Designing a binder for the serine-rich edge of a GLUG domain

The most distinctive residue at this site is an aspartate, the only charged side chain in a patch otherwise made of serine, asparagine, threonine and small greasy residues. It sits in a loop beside two strands of the GLUG domain-containing protein from Desulfamplus magnetovallimortis. Every structure and every binding effect described here is computed, and none has been measured.

Target sequence: MAGYFGNATVDNCYTTGNISVSLTNSNSSSVGGFIADNNGTANIINSYSRVNVTYGGTTLGTKIGSFFGSNDGNTTSNCYATGNITWTGGGDLDYVGGFVGRSLKGFSNCYTTGDVAGKQAGRVGGFVGEMAGGTITNGYWNSDASQTIDGTPRDAAGKKGVGTGTDNTTSLTNAQMAGSSGSANALVDTLNTNKGDSNPTWYSLGAGFRCK

The aspartate is D37. One neighboring strand carries N18, I19, S20, V21, S22, L23 and T24, so polar and aliphatic side chains alternate along it. The other runs through S28, S29, S30 and V31. The loops between and around them add T16, G17, N25, S26, N27, F34, I35 and A36. A binder therefore meets many polar groups, a few aliphatic ones and a single negative charge.

The binder is a 72-residue miniprotein. Its modelled placement on the target is too uncertain at the outset for any contact to be trusted, and this design is the first current lead.

Starting binder sequence: GPIILPITYTNLEDETATYRFSGEFVDENDDSRSVSRDVEIPPGESASVRFVVDKSDFSAPVRSVSPQVTRV

A model of the two together, with the target as the first chain:
């Protein structure tokens, strides 16, 4: 997977593995499984991250997600993340999302399935920590995944897709996310309906796409 | 003083691979500096890389530090 995304389209790329970072400075940080700080002009499509992210330390204002840490890039569509976010302590002002920590741009036709954990309730969401700009269209997160705030899990009624900002996301259960085409509220069906005719087909095993 | 960015990465693939550990440092004037190091990691093993950047290398305070690990 390339670490630099200029004016090209990023298509059919993926990341796997575990990343762990610990910062003891007061500076801000961005941590993402696909791209830590997406601020280029490339469109990112048909791509995924299966990276688990562990973050801790004393840095203020870190942005953490399994796909992006921070996003102020161009378009992102038809992407997914499955990594879990583990918080080992520290940082009062961190934003945590299963897909993206903090975003100034929208997403379309994306999902995330992993657990999330952070310190402050208003900064943790199943999909995004802070949605500071843009709109989420056909964005999904896993209602069966845990959302843990300062060591205490949210109950089912307390789970949310967006920590701070407008929440246009939809939660789906494990069964709906894994369900075969035609089953009730199957994620695969809405993803295929909204992916665009020239983009690859989604499959119900959650496998998604692979970077060629 | 120095700005320190420690990154640990575990290769969960089933083969030895080379990973580019990198850090991007952006100051309040939007000037950036990037550092990187390539590390070969056998399957199931971890590597740690520690980047150190001097604050005097920037014309304004650093506002953002972003670690990244990519397979090369």
């Amino acid at each position: 997977m390339a670490g630099y995304f200029g004016n090209a389209t990023v298509d059919n790329c993926y990341t796997t593995g575990n990343i762990s970072v610990s910062l003891t400075n007061s500076n801000s940080s961005s941590v993402g499984g696909f791209i830590a700080d997406n601020n280029g002009t490339a469109n990112i499509i048909n791509s995924y991250s299966r990276v688990n992210v562990t973050y801790g330390g004393t840095t203020l204002g870190t942005k953490i997600g399994s796909f992006f840490g921070s996003n102020d890039g161009n378009t992102t569509s038809n992407c997914y993340a499955t990594g879990n976010i583990t918080w080992t302590g520290g940082g009062d002002l961190d934003y945590v999302g299963g897909f993206v920590g903090r975003s100034l741009k929208g997403f379309s036709n994306c999902y995330t399935t992993g657990d999330v954990a952070g310190k402050q309730a208003g900064r943790v969401g199943g999909f995004v920590g802070e949605m500071a700009g843009g709109t989420i269209t056909n964005g999904y997160w896993n209602s069966d995944a845990s959302q843990t705030i300062d060591g205490t899990p949210r109950d089912a009624a307390g789970k949310k897709g967006v920590g701070t900002g407008t929440d246009n996301t939809t939660s789906l259960t494990n069964a709906q996310m894994a369900g075969s085409s035609g089953s009730a509220n199957a994620l695969v069906d809405t993803l295929n309906t909204n992916k665009g005719d020239s983009n690859p087909t989604w499959y119900s095993l959650g496998a998604g796409f692979r970077c060629k | 003083g120095p700005i320190i960015l420690p990154i640990t990465y575990t290769n969960l693939e089933d083969e030895t691979a080379t990973y580019r550990f990198s850090g991007e440092f952006v100051d309040e004037n939007d000037d950036s500096r990037s550092v990187s190091r390539d590390v070969e990691i056998p399957p199931g093993e971890s590597a740690s890389v520690r980047f150190v950047v001097d604050k005097s290398d920037f014309s304004a305070p650093v506002r953002s530090v972003s670690p990244q690990v990519t397979r090369v």

The first step is L12→N, in a binder loop. What L12 touches is unknown, because the lead has no reliable placement. What L12→N does to predicted binding, relative to the current lead, is reduce it. The lead stays as it was. The new complex is just as unsettled, so contacts explain nothing; one inference is that a polar amide gives up greasy surface that leucine offers.

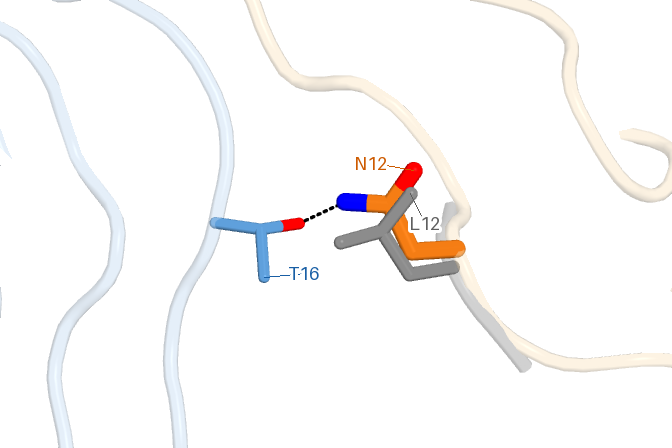
Close-up of L12→N with the old binder laid onto the new pose, the old side chain in gray, the new one in orange and target residue T16 in blue. These views use one predicted model apiece and draw its polar contacts as dashes; some don't hold up in repeat predictions, and the text doesn't count them.

Next comes Q68→L, on the binder's strand 5. Q68 has no dependable contact at this stage. The Q68→L mutant should, by prediction, bind the target less avidly than the current lead, which is kept. L68 has no trustworthy contact either. Leucine cannot hydrogen-bond through its side chain, a plausible handicap near so polar a surface.

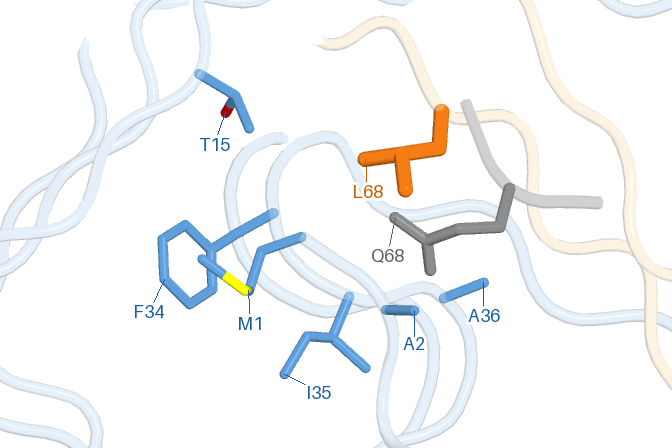
Close-up of Q68→L with target residues M1, A2, T15, F34, I35 and A36.

The same glutamine is then changed to an acid, Q68→E, again from a lead whose contacts there are unresolved. It is binding to the target that is assessed for Q68→E; the variant is predicted to bind less strongly than the current lead, so Q68 remains. No contact of E68 can be read with confidence. Glutamate keeps the length but swaps a neutral amide for a negative charge, which may be what costs it.

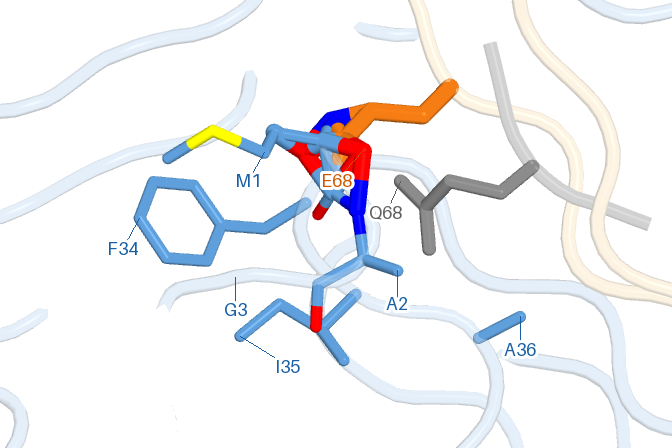
Close-up of Q68→E with target residues M1, A2, G3, F34, I35 and A36.

The loop position is revisited with L12→Q, a longer amide than asparagine. L12 still has no contact that can be relied on. Predicted effect on affinity, L12→Q: detrimental. L12 stays in the lead. Q12 cannot be placed reliably, but the result fits the earlier inference that this position prefers a greasy side chain to a polar one.

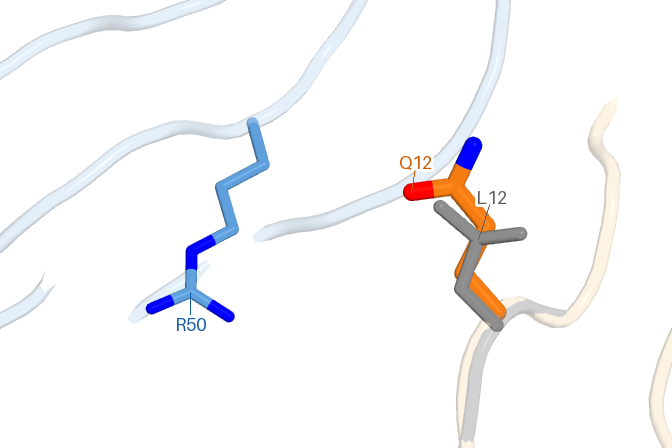
Close-up of L12→Q with the old binder laid onto the new pose and target residue R50.

On strand 1 the step is L5→I, which moves a branch of the side chain without changing its size or greasiness. L5's partners are not yet defined. For L5→I, the model expects binding to fall, and the lead is unchanged. I5 has no firm contact to examine, so the most that can be suggested is a sensitivity to side-chain shape.

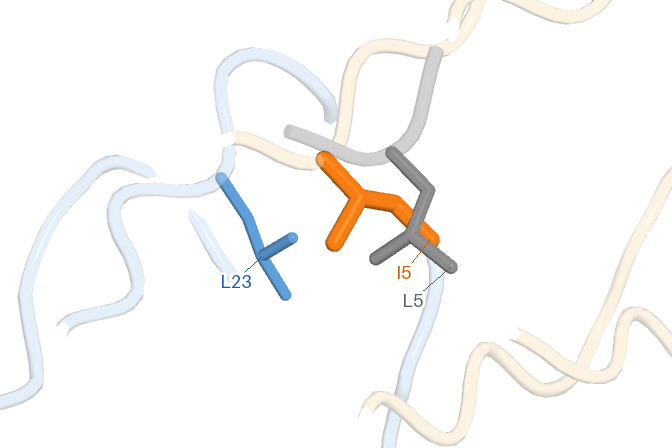
Close-up of L5→I with target residue L23.

One residue earlier on strand 1, I4→L makes the reverse exchange. I4 has no dependable contact. What I4→L does to predicted binding, relative to the current lead, is improve it, and L4 is carried forward. A backbone hydrogen bond from L4 to N25 now appears. Since the backbone makes it, the side chain's part can only be indirect, perhaps through a slightly different fit of the strand.

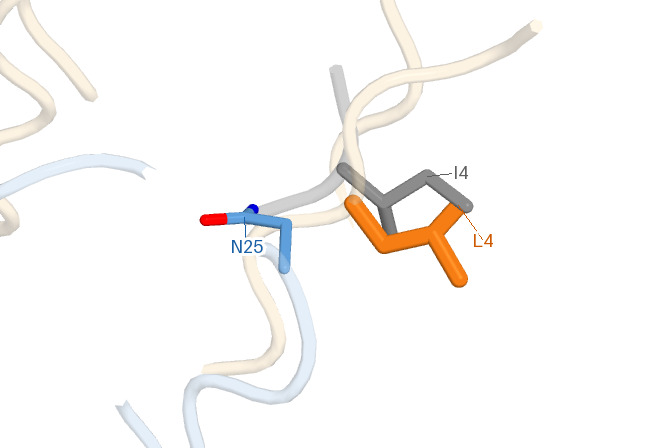
Close-up of I4→L with target residue N25.

S64→V is a substitution on strand 5, where S64 makes only slight contact with the target's S28. The S64→V mutant should, on the model's account, bind the target far less avidly than the current lead, so S64 is retained. The placement becomes unreliable and no contact of V64 can be named. The slight contact of S64 does not account for so large a loss.

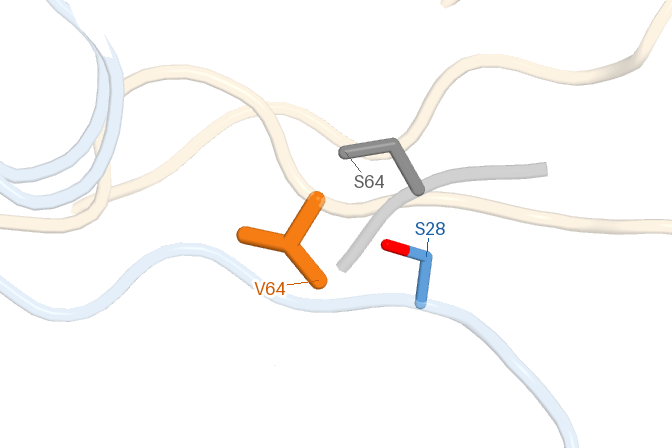
Close-up of S64→V, the variant laid onto the earlier design's pose, with target residue S28.

The neighboring position is tried as R63→L. R63 also does little more than graze S28 in this lead. It is binding to the target that is assessed for R63→L; the variant is predicted to bind far less strongly than the current lead, and R63 stays. L63 has no dependable contacts. The substitution removes a positive charge from a binder facing a site whose one charge is negative, which may matter.

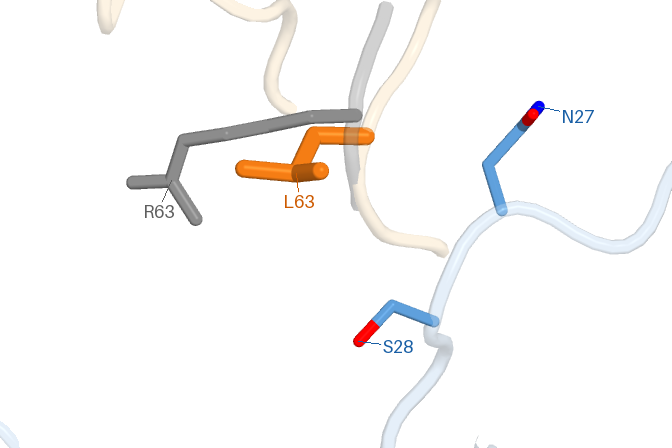
Close-up of R63→L with target residues N27 and S28.

P67→Q, further along strand 5, replaces a proline that lies against V21 and V31 of the target. Predicted effect on affinity, P67→Q: strongly detrimental. P67 stays. The model no longer gives a placement from which Q67's contacts can be read. Putting a polar amide where a greasy ring meets two valines is a likely cause.

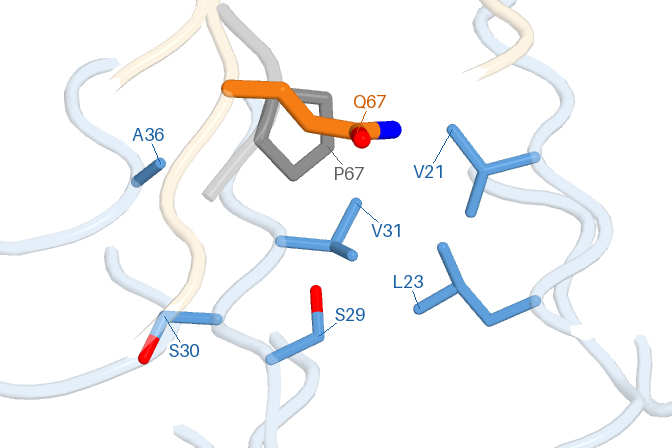
Close-up of P67→Q, the variant laid onto the earlier design's pose, with target residues V21, L23, S29, S30, V31 and A36.

Three substitutions now come together: P6→Q and T10→S on strand 1, and S64→V on strand 5. In the lead, P6 rests against S22, T10 pairs with N18 through the backbone and also lies against it, and S64 scarcely meets S28. For the trio, the model expects binding to rise, and all three are carried forward. Q6 now pairs backbone to backbone with S22, S10 keeps both contacts with N18, and V64 sits against S29. Elsewhere L4 pairs with T24, while L5 and V65 rest on L23. Proline has no backbone NH to offer, so replacing it may help strand pairing, but the credit cannot be divided. V64 failed alone in an earlier lead and is accepted here in different company.

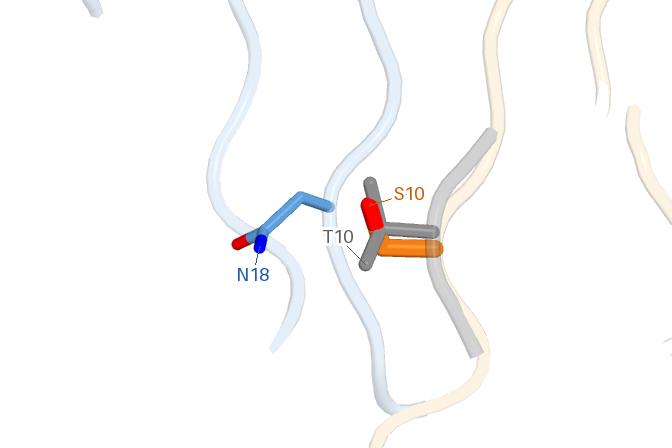
Close-up of T10→S with target residue N18.

Near the binder's start, the step is P2→E. P2 lies in a loop and its backbone hydrogen-bonds to N25. What P2→E does to predicted binding, relative to the current lead, is reduce it heavily, so P2 is kept. The placement is no longer trustworthy and the N25 contact cannot be confirmed. Glutamate brings both flexibility and negative charge, and this result cannot say which is the problem.

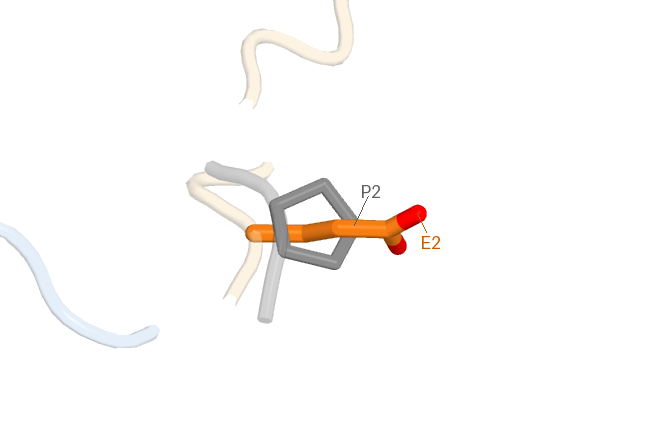
Close-up of P2→E, with no target residue close enough to be drawn.

S66→I returns to strand 5, where S66 has only faint contact with S30, A36 and D37. The S66→I mutant should, as modelled, bind the target more avidly than the current lead, and it becomes the new one. I66 lies against V21 and V31 and pairs with S30 through the backbone. I3 now meets S26, and K55 hydrogen-bonds to N27 and to the backbone of N25. In exchange, Y9 and E13 lose their hydrogen bonds to T16, and S10 its packing on N18. Greasy contact with the valines is the likeliest gain.

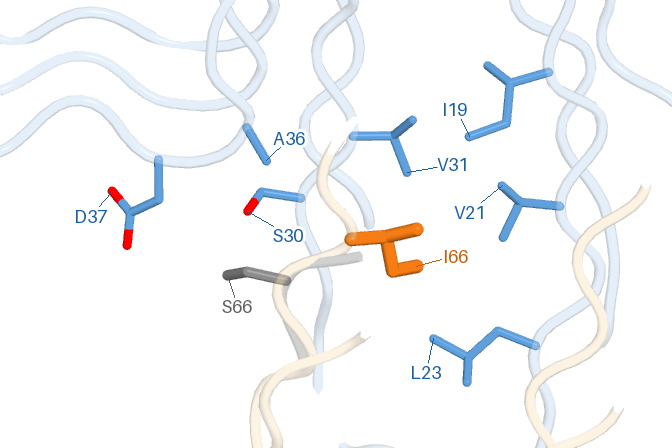
Close-up of S66→I with target residues I19, V21, L23, S30, V31, A36 and D37.

V69→L adds bulk near the end of strand 5, at a residue that only skims I19. It is binding to the target that is assessed for V69→L; the variant is predicted to bind far less strongly than the current lead, and V69 remains. L69 has no contact that can be trusted. The larger side chain may not fit, though V69's light touch on I19 does not itself explain the size of the drop.

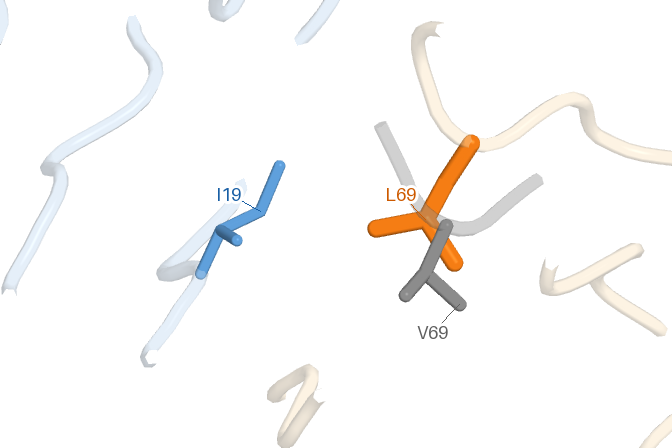
Close-up of V69→L with target residue I19.

R63 is tested again, now as R63→Q. In this lead it packs against S28 and forms a salt bridge with D37. Predicted effect on affinity, R63→Q: detrimental. R63 stays. Q63 keeps only backbone hydrogen bonds to S28, and the binder shifts: Y9, S10 and E13 regain their contacts with T16 and N18, while I3 and K55 lose theirs with S26, N25 and N27. Losing the charge that pairs with D37 is the simplest explanation, although the shift clouds it.

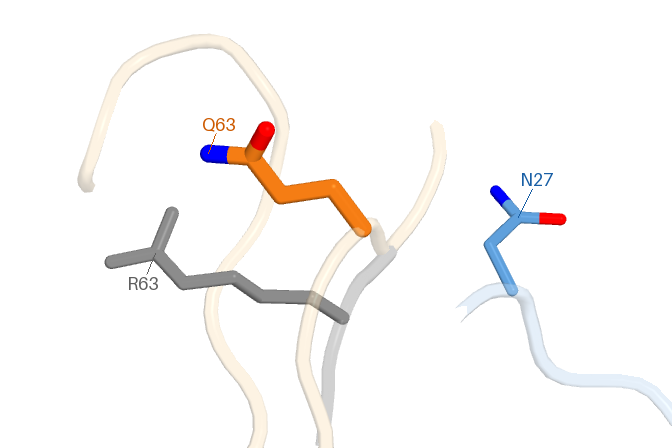
Close-up of R63→Q with the old binder laid onto the new pose and target residue N27.

At position 66 the next substitution is I66→Y. I66 packs on V21 and V31 and pairs with the backbone of S30. For I66→Y, the model expects binding to rise, and Y66 enters the lead. It lies against S30 and D37 and hydrogen-bonds to D37. Y9 regains its bond to the backbone of T16 and reaches I19, and S10 again meets N18. I3 loses S26, and K55 and P61 lose N27. Tyrosine combines an aromatic surface with a hydroxyl, which plausibly suits a polar, acidic corner.

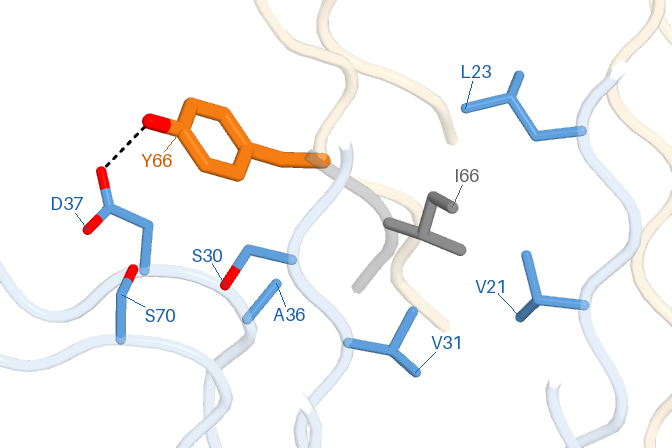
Close-up of I66→Y with target residues V21, L23, S30, V31, A36, D37 and S70.

L5→A trims the strand 1 leucine that packs on L23. What L5→A does to predicted binding, relative to the current lead, is reduce it severely, so L5 stays. A5 has only marginal contact with S22 and L23, and packing is also lost between K55 and N25 and between V69 and I19. Alanine is probably too small to fill the space against L23.

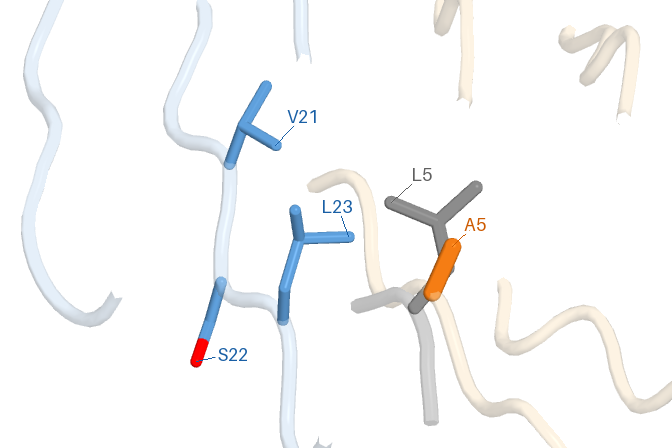
Close-up of L5→A with target residues V21, S22 and L23.

A17→G lies on strand 2, where A17 has no lasting contact with the target. The A17→G mutant should, by the model's estimate, bind the target more avidly than the current lead, and G17 is carried forward. G17 does not touch the target either, and the only listed change is that Y9 no longer packs on I19. The contacts do not explain the gain; an effect on the binder's own fold is possible but not shown.

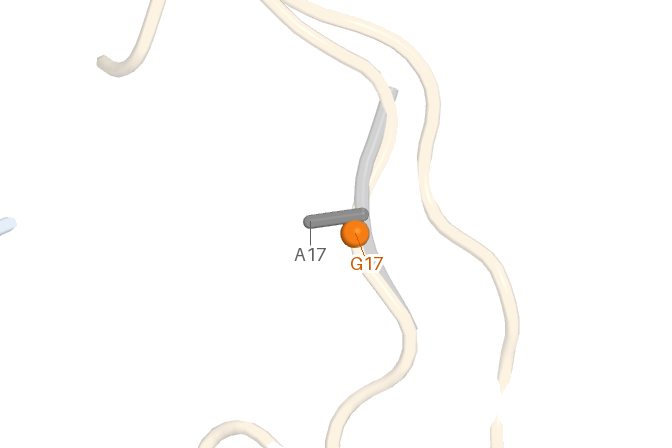
Close-up of A17→G, with no target residue close enough to be drawn.

L4→I restores the starting residue on strand 1, at a position where L4 pairs with the backbone of T24. It is binding to the target that is assessed for L4→I; the variant is predicted to bind about as strongly as the current lead, and L4 is retained. I4 makes the same backbone pairing, which fits a position where the side chain has little direct role.

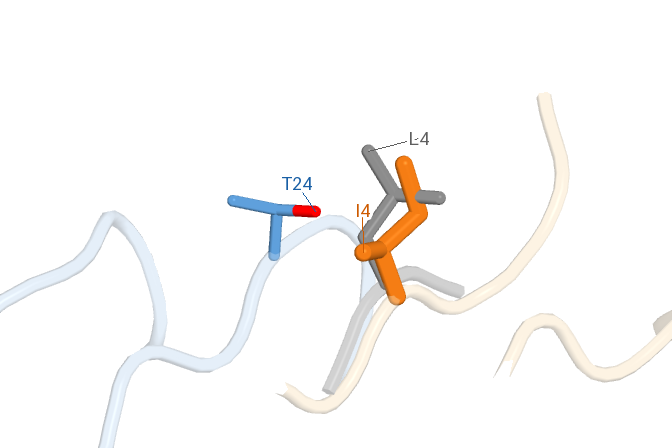
Close-up of L4→I with target residue T24.

The best design overall is therefore the lead that took in A17→G. It differs from the start by I4→L, P6→Q, T10→S, A17→G, S64→V and S66→Y. Its binding is predicted to be far better than the start's, and its modelled interface is now confident.

Final binder sequence: GPILLQITYSNLEDETGTYRFSGEFVDENDDSRSVSRDVEIPPGESASVRFVVDKSDFSAPVRVVYPQVTRV

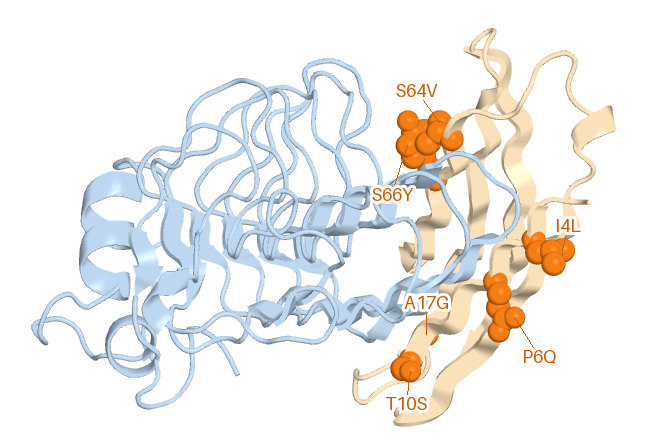
The whole final complex, with the target in pale blue, the binder in pale orange and the side chains that differ from the start as orange spheres.

What this target wants, as far as the predictions show, is two binder strands whose backbones pair with its own. Strand 1 does so through L4, Q6, T8 and S10, which meet T24, S22, S20 and N18. Strand 5 does so through V65, with S28 and S30. At position 4 either leucine or isoleucine serves in the final design, despite leucine's earlier advantage. Q6, S10 and V64 arrived together, so their separate worth is unknown, and V64 should not be assumed to help in another background.

Between the polar contacts, the predictions favor greasy side chains of the right size. Leucine is best of those tried at position 5, against L23; proline suits 67, against V21 and V31; valine suits 69, against I19. Position 12, packing on G17, favors leucine over either amide. Extra bulk at 69, lost bulk at 5 and a polar side chain at 67 or 12 are all best avoided.

The polar positions are just as particular. Q68 hydrogen-bonds to the backbones of F34 and A36, and neither leucine nor glutamate replaces it well. Near D37, tyrosine at 66 is favored over isoleucine, which was itself favored over serine. Arginine at 63 is worth keeping, since both neutral replacements are predicted to weaken binding, though its salt bridge with D37 is not among the final design's listed contacts. K55 reaches N25, and P2 meets the same residue through its backbone; glutamate at position 2 is to be avoided. The gain from glycine at 17, away from the interface, is a reminder that contacts alone do not account for everything the model favors.